# Fitting a nanobody to a Cocleimonas CBS domain protein

Acidic side chains, polar loops and hydrophobic groups lie side by side at this site on a CBS domain protein from Cocleimonas. A binder must replace the hydrogen bonds that polar groups lose with their water while fitting closely against the nonpolar ones.

Target sequence: MKTINQILDVKGNQVYVTTPETCVIDAVKEMAKMKCGALIVLQESDIVGVITEQDFTRRVLLNDLDTNKTKVGEVMSSEVAVIEPQKTVSEGMAIMTDKRIRHLPVIDSNNDLIGIISIGDLVKEVIAEQETIIGQLEQYIHS

Starting nanobody: QVQLVESGGGLVQPGRSLRLSCAASGYTISGRAMAWYRQAPGKQRELVASIFPSGYTNYADSVKGRFTISRDNGKNTVYLQMNSLKPEDTAVYYCNVLGTNYWGQGTQVTVSS

This is the structural model for those sequences.
């Protein structure tokens, strides 16, 4: 099973980020521009939260908050699940399923944010591995 | 080995301009949020400006309208254009990759008459 680090080697180190002091309208514009549904909230070297399109809808729009005055830090989720780069694709899938999240920031042993993985990244690898296993079994059966 | 090297600091008179550069080696910055911090003697380090992969920028209120952060991903370099410098801008300026402990060694900017 591939590790998270092996996925990042192909995907690269791009992250989708914002700060607690960013206005929520600018965070949503960032999500639209980057074509992502979530931003990792950073304060210096630390991950301090995550904000999603769902957070914007439920915590900002449905509560009639002013999108130009409300800050990311006021509406973000402060509990952030992360994954270490040596974890497997299966372990990443388990965390995402258990926590009902679609993205995981990748944090190395030095507490540095080195990338982000999505559920799509992990599903792609699971499908590729299953195709390999199926091919090996077909060779065995036909030999 | 990740290295961030700041340059372009110096001694200038109030009202003048400086352009700081931060060249990265051993690390690709194009997918990352980059920041300039500064630290004056006896004070805590403070965020001055940040630039995100999308090109979105953010500034401290004290420098808004006077400083401009930019990047050249082809040169793997981040810049800080500092116009209308004031004595209170005197500090060591540091480049950082947000979300990491990757810092440069700093470059001194001194604004005095």
């Amino acid at each position: 099973m591939k590790t998270i680090n092996q996925i990042l080697d192909v995907k690269g180190n791009q992250v989708y980020v914002t700060t607690p002091e960013t206005c929520v309208i600018d965070a949503v514009k960032e999500m639209a521009k980057m074509k992502c549904g979530a931003l990792i909230v950073l304060q210096e070297s630390d991950i301090v939260g995550v904000i999603t399109e769902q957070d914007f809808t439920r915590r900002v729009l449905l509560n009639d908050l002013d999108t130009n005055k409300t800050k990311v830090g006021e509406v973000m989720s402060s509990e952030v699940a992360v994954i270490e780069p040596q974890k497997t694709v299966s372990e990443g899938m388990a965390i995402m399923t258990d926590k009902r999240i679609r993205h995981l920031p990748v944090i190395d042993s030095n507490n540095d944010l080195i990338g982000i993985i999505s559920i799509g990244d992990l599903v792609k690898e699971v499908i590729a591995e299953q195709e390999t296993i199926i091919g090996q079994l077909e060779q065995y059966i036909h030999s | 080995q990740v290295q961030l090297v700041e340059s372009g600091g110096g001694l200038v008179q109030p009202g003048r301009s400086l352009r700081l550069s931060c060249a990265a080696s051993g690390y690709t910055i194009s997918g990352r949020a980059m920041a300039w911090y500064r630290q004056a003697p006896g004070k805590q380090r403070e965020l001055v400006a940040s630039i995100f992969p999308s090109g979105y920028t953010n500034y401290a209120d004290s420098v808004k309208g006077r400083f401009t952060i930019s990047r050249d991903n082809g040169k793997n370099t981040v810049y800080l254009q500092m116009n209308s410098l004031k004595p209170e801008d005197t500090a060591v300026y540091y480049c950082n990759v947000l979300g990491t402990n990757y810092w440069g060694q700093g470059t001194q900017v001194t604004v005095s008459s």

All structures and outcomes here are computed, and none is measured in a laboratory. Numbering is sequential along each chain and follows no antibody scheme. Residues belong to the nanobody unless marked as the target's. Each trial is compared with the parent, the best design so far, and its mutations are dropped unless it becomes the new parent.

## 1. What does p.Arg32Tyr do in CDR1?

Result: It is predicted to weaken binding greatly. Arg32 rests against target Asn13 and Val15 and hydrogen-bonds to the backbone of target Leu113. The variant has no reliable placement, so the cause is uncertain, though this parent may depend on arginine's flexible reach.

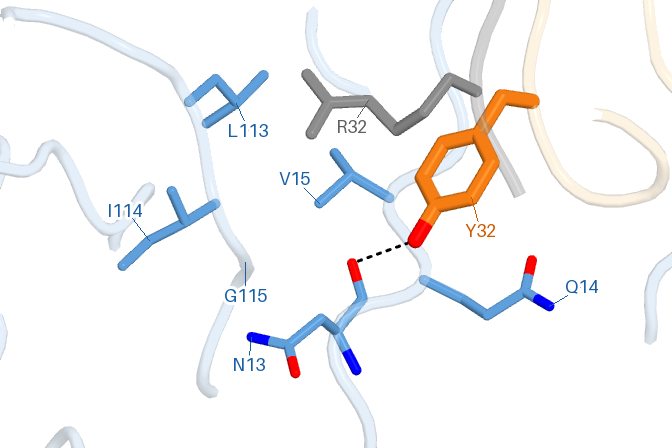
Close-up of p.Arg32Tyr near target Asn13, Val15 and Leu113, with the old side chain gray, the new one orange and target residues blue. Dashes in these pictures mark polar contacts in a single prediction; a bond that most other predictions lack is treated as absent in the text.

## 2. How do p.Gly31Val, p.Gly99His and p.Asn101Tyr fare together?

Result: The calculation strongly disfavors them. In the parent, Gly31 in CDR1 pairs backbone to backbone with target Val15. In CDR3, Gly99 pairs likewise with target Glu44 and Leu113, and the Asn101 backbone bonds to target Asp112. Larger side chains could obstruct these approaches, but the variant's position is uncertain and no mutation can be singled out.

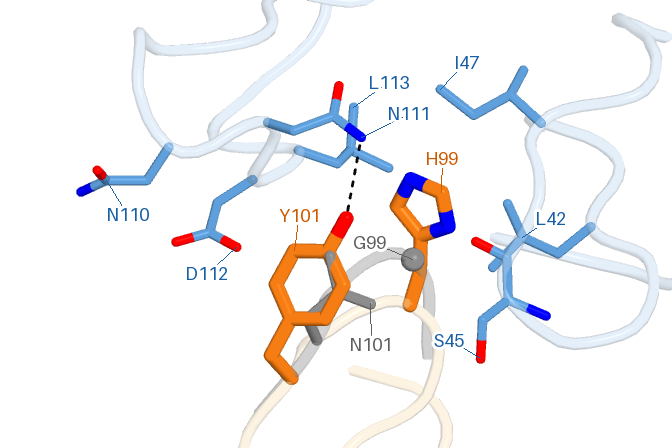
The p.Gly99His and p.Asn101Tyr mutations near target Leu42, Ser45, Asp112 and Leu113.

## 3. What follows from p.Pro53Leu and p.Thr100Ile?

Result: The modelled interface improves, making this the new parent. In CDR2, Pro53 only grazes the target, whereas Leu53 settles against target Gln14, Tyr16 and Met34. Its backbone, now with the amide hydrogen that proline lacks, bonds to target Glu30. Ile100 keeps threonine's contact with target Asp112. Fuller nonpolar contact plausibly helps, though either mutation could contribute.

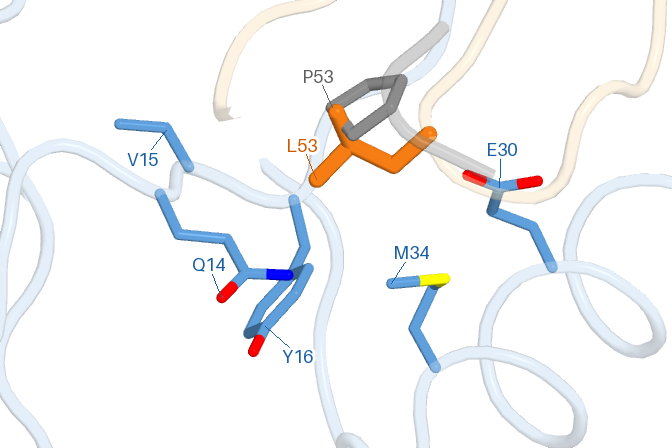
The p.Pro53Leu mutation beside target Gln14, Tyr16, Glu30 and Met34.

## 4. What happens with p.Gly31Asn, p.Phe52Tyr and p.Asn101His?

Result: They are predicted to strengthen binding, and all are carried forward. Asn31 trades the backbone pairing with target Val15 for contact with target Gln14. Tyr52, in CDR2, exchanges target Thr19 for Glu30. His101 keeps the backbone bond to target Asp112 and adds hydrogen bonds to target Asp46 and Asp112 and the backbones of target Ser45 and Asn111.

Asn96, Val97 and Gly99 also gain bonds to target Ser45, while framework Arg45 loses its salt bridge with target Glu44. Histidine, able to donate and accept hydrogen bonds, seems suited to these loops, but its share is not isolated.

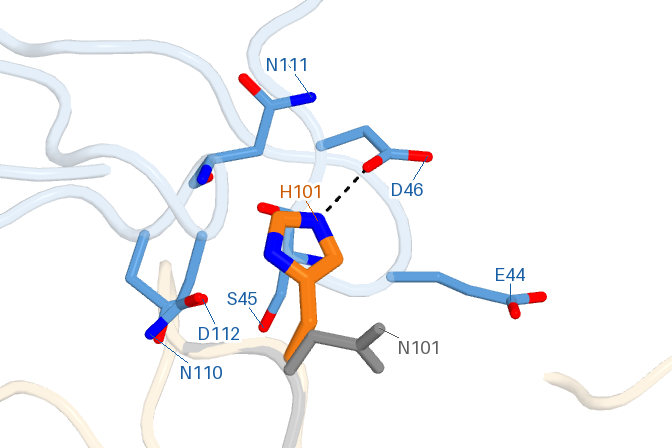
The p.Asn101His mutation among target Ser45, Asp46, Asn111 and Asp112.

## 5. What is the effect of p.Ala33Tyr, p.Asn58Leu and p.Asn96Asp?

Result: The combination is expected to hurt considerably. Tyr33, in CDR1, meets target Val17 more fully than alanine, but Tyr52 loses that contact. Position 58 in CDR2 stays peripheral. Asp96 loses asparagine's hydrogen bond to target Ser45, and Val97 also lets go. An added negative charge may sit poorly near this acidic loop.

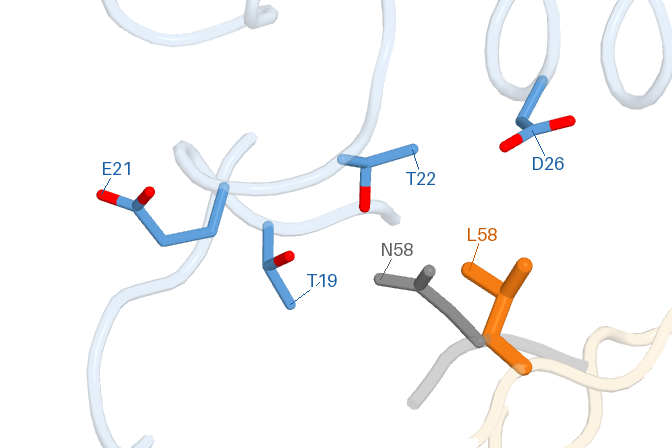
The p.Asn58Leu mutation near target Thr19, Glu21, Thr22 and Asp26.

## 6. What does the reversion p.Ile100Thr do?

Result: It is predicted to impair binding. Thr100 still touches target Asp112, but the bonds from positions 96, 97 and 100 to target Ser45 disappear. Isoleucine therefore matters in this parent, perhaps because its shape steadies CDR3.

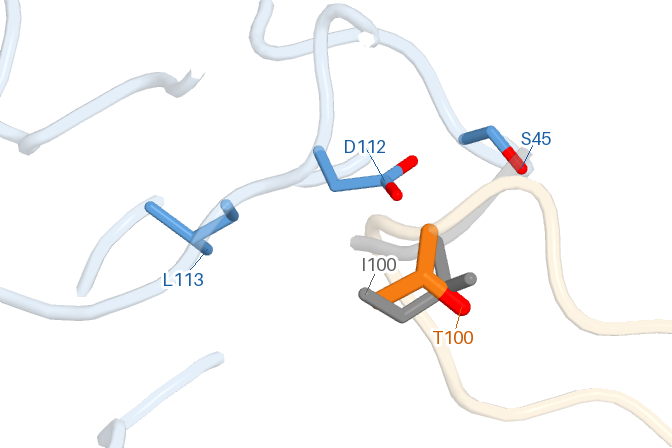
The p.Ile100Thr mutation beside target Ser45, Asp112 and Leu113.

## 7. How does the design respond to p.Arg32Tyr, p.Ile100Asn and p.His101Arg?

Result: The modelled interface deteriorates. Tyr32 keeps contact with target Val15 but lacks the bond to target Leu113. Asn100 only brushes target Ser45 and Asp112. Arg101 forms a salt bridge with target Asp46 yet gives up histidine's bonds to target Asp112. The charge pair apparently cannot offset the combined losses.

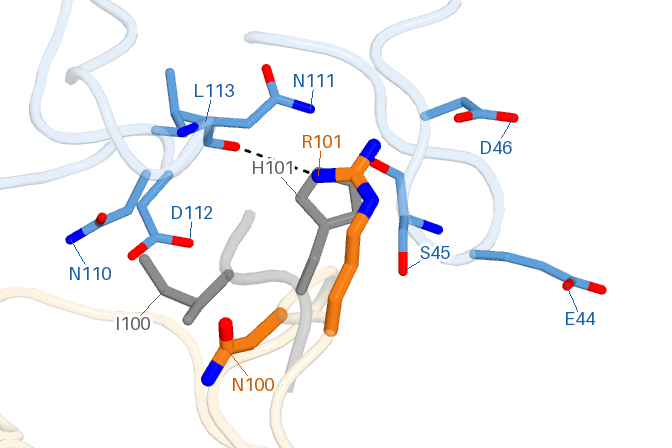
The p.His101Arg and p.Ile100Asn mutations near target Ser45, Asp46 and Asp112.

## 8. What comes of p.Val97Trp and p.Ile100Val in CDR3?

Result: The pair is strongly disfavored by the calculation. Val97 bonds to target Ser45 through its backbone, whereas Trp97 makes no lasting contact. The shorter Val100 keeps its bond to target Ser45 but loses target Asp112. The bulky indole may distort the loop, although the two effects cannot be separated.

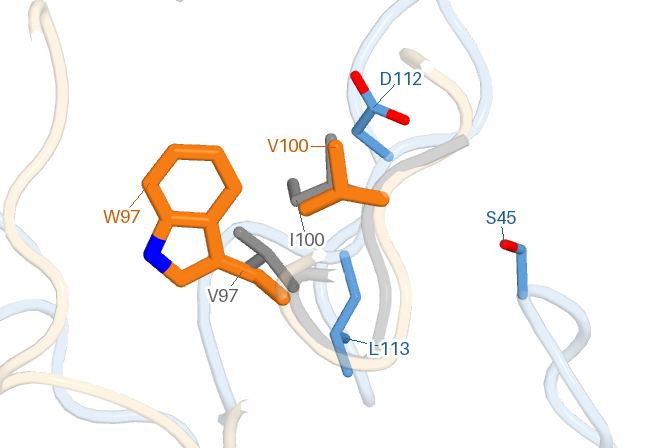
The p.Ile100Val and p.Val97Trp mutations with target Ser45, Asp112 and Leu113.

## 9. How do p.Asn58Val and p.Ile100Leu compare with the parent?

Result: Weaker binding is predicted. Position 58 remains marginal, and Leu100 reproduces isoleucine's contacts with target Ser45 and Asp112. Elsewhere, Asn31 leaves target Gln14 and Ser54 loses a backbone bond to target Glu30. Contacts at the mutated positions do not explain the decline.

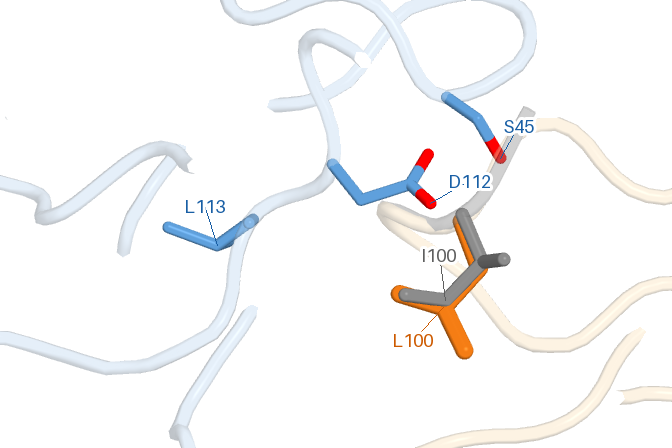
The p.Ile100Leu mutation beside target Ser45, Asp112 and Leu113.

## 10. What do p.Arg32Tyr, p.Tyr56Leu and p.Leu98Asn change?

Result: Predicted binding is essentially unchanged, and the parent stays. Here Tyr32 preserves arginine's contacts with target Val15 and Leu113, so tyrosine's effect seems to depend on context. In CDR2, Leu56 trades the hydrogen bond to target Asp26 for contact with target Lys29, Glu30 and Lys33. Asn98 only skims target Val17, against which leucine rests. Gains and losses may cancel.

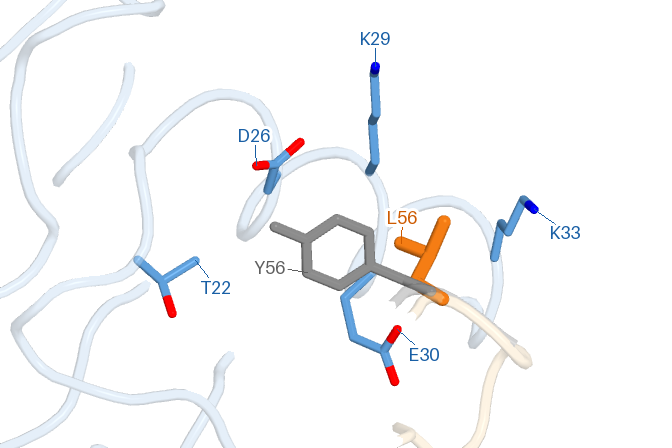
The p.Tyr56Leu mutation near target Asp26, Lys29, Glu30 and Lys33.

## 11. What happens when p.Leu98Ile joins p.Gly99Ser?

Result: Together they are predicted to impair binding severely. In the parent, Leu98 lies against target Val17 and the Gly99 backbone bonds to target Ser45 and Leu113. The variant cannot be placed with confidence. Branching near the backbone at 98, or any side chain at 99, might disturb this fit.

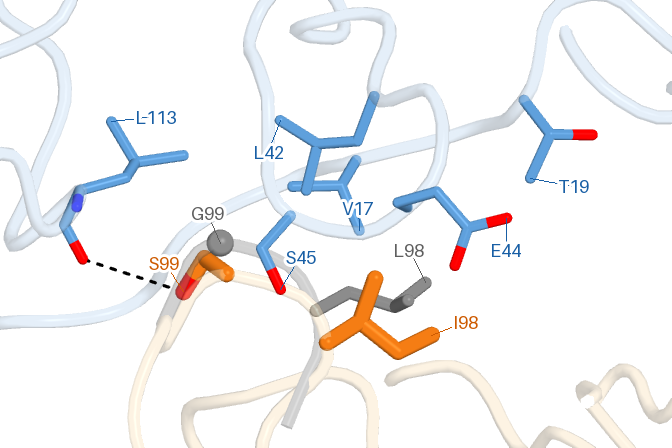
The p.Gly99Ser and p.Leu98Ile mutations near target Val17, Ser45 and Leu113.

## 12. What does p.Leu98Met do alone?

Result: It is favored by the calculation and enters the parent. Met98 keeps contact with target Val17 and also reaches target Leu42. Its long, unbranched side chain probably covers this hydrophobic patch better, outweighing the loss of backbone bonds from Leu53 and Ser54 to target Glu30.

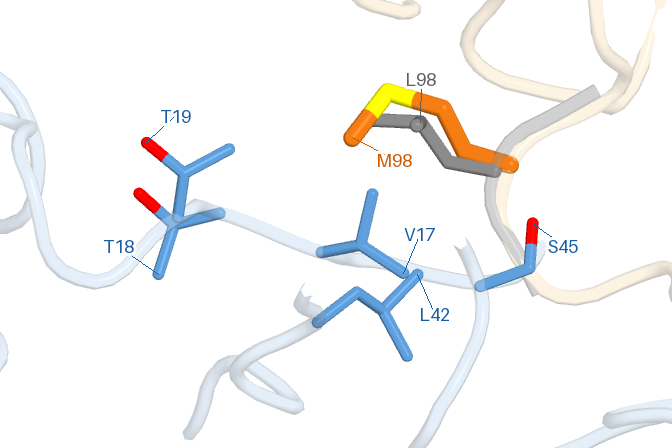
The p.Leu98Met mutation beside target Val17 and Leu42.

## 13. How do p.Met98Asn, p.Gly99Asp and p.Ile100Leu fare?

Result: They are expected to hurt badly. No dependable arrangement emerges to compare with the parent's contacts at target Val17, Leu42, Ser45, Asp112 and Leu113. Asn98 and Leu100 each appear in milder outcomes, so suspicion falls on Asp99, which adds bulk and charge at a close backbone approach.

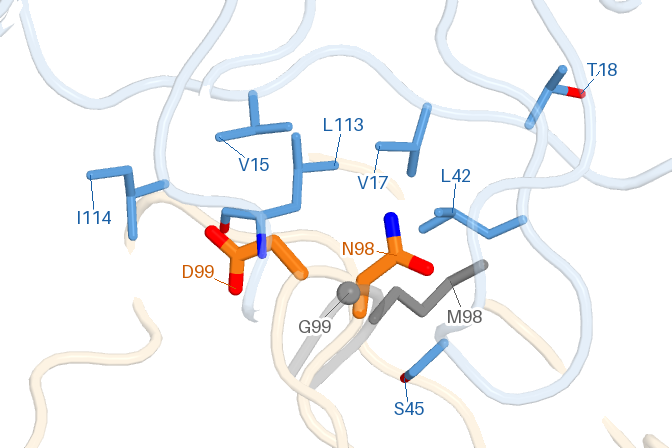
The p.Met98Asn and p.Gly99Asp mutations, laid onto the parent's pose, near target Val17, Leu42, Ser45 and Leu113.

## 14. What is the effect of p.Gly99Leu?

Result: The modelled interface deteriorates sharply. Leu99 keeps the backbone pairing with target Leu113 and lies against it and target Val15, but loses the bond to target Ser45. Arg32 also loses its hold on target Val15 and Leu113. Glycine probably leaves room for that neighbor and allows a backbone shape that other residues resist.

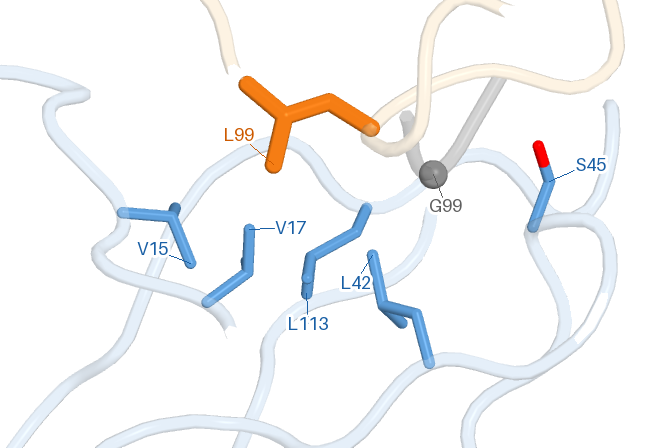
The p.Gly99Leu mutation near target Val15, Ser45 and Leu113.

## 15. What follows from p.Tyr56Ser, p.Ile100Thr and p.His101Asn?

Result: The calculation disfavors the set. Ser56 hydrogen-bonds to target Glu30 and Lys33 instead of Asp26. Thr100 retains isoleucine's contacts, but Asn101 keeps only the backbone bond to target Asp112. Asn96, Val97 and Gly99 all release target Ser45, suggesting that the thinner CDR3 network is costly.

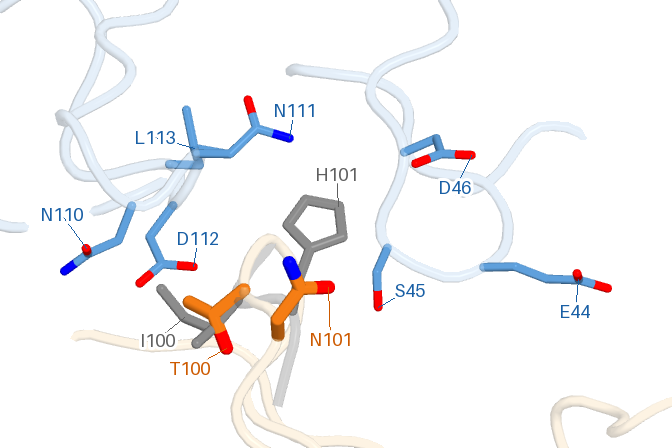
The p.His101Asn and p.Ile100Thr mutations near target Ser45, Asp46, Asn111 and Asp112.

## What does this target want from a binder?

The best design comes from trial 12 and is predicted to bind far better than the start, with a confidently modelled interface. It carries p.Gly31Asn, p.Phe52Tyr, p.Pro53Leu, p.Leu98Met, p.Thr100Ile and p.Asn101His.

Final nanobody: QVQLVESGGGLVQPGRSLRLSCAASGYTISNRAMAWYRQAPGKQRELVASIYLSGYTNYADSVKGRFTISRDNGKNTVYLQMNSLKPEDTAVYYCNVMGIHYWGQGTQVTVSS

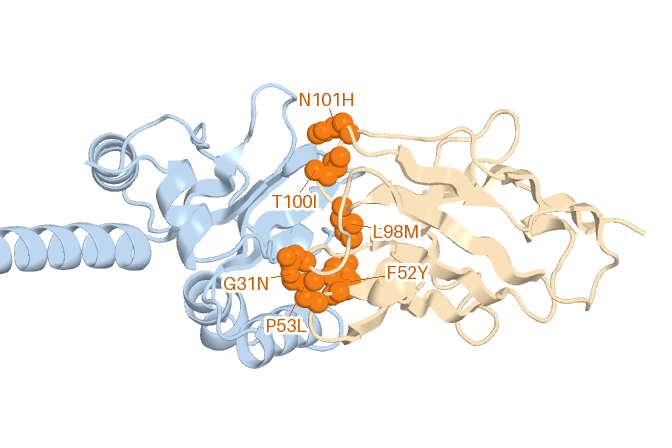
The whole final complex, with the target pale blue, the nanobody pale orange and side chains that differ from the start as orange spheres.

The predictions favor a CDR3 that hydrogen-bonds to target Ser45 and Leu113, largely through its backbone. Single mutations support flexible, hydrophobic methionine at 98 against target Val17 and Leu42, glycine at 99, and isoleucine over threonine at 100. Combined mutations suggest histidine at 101 for the polar loops around target Asp46 and Asp112, and leucine at 53 against target Tyr16 and Met34. Arg32 is the safer choice beside target Val15, while Ser54 and Tyr56 supply hydrogen bonds to the target's acidic helix.

Above all, the predictions argue against a side chain at 99. With less certainty, they disfavor bulk at 97 and other changes that loosen CDR3 from target Ser45.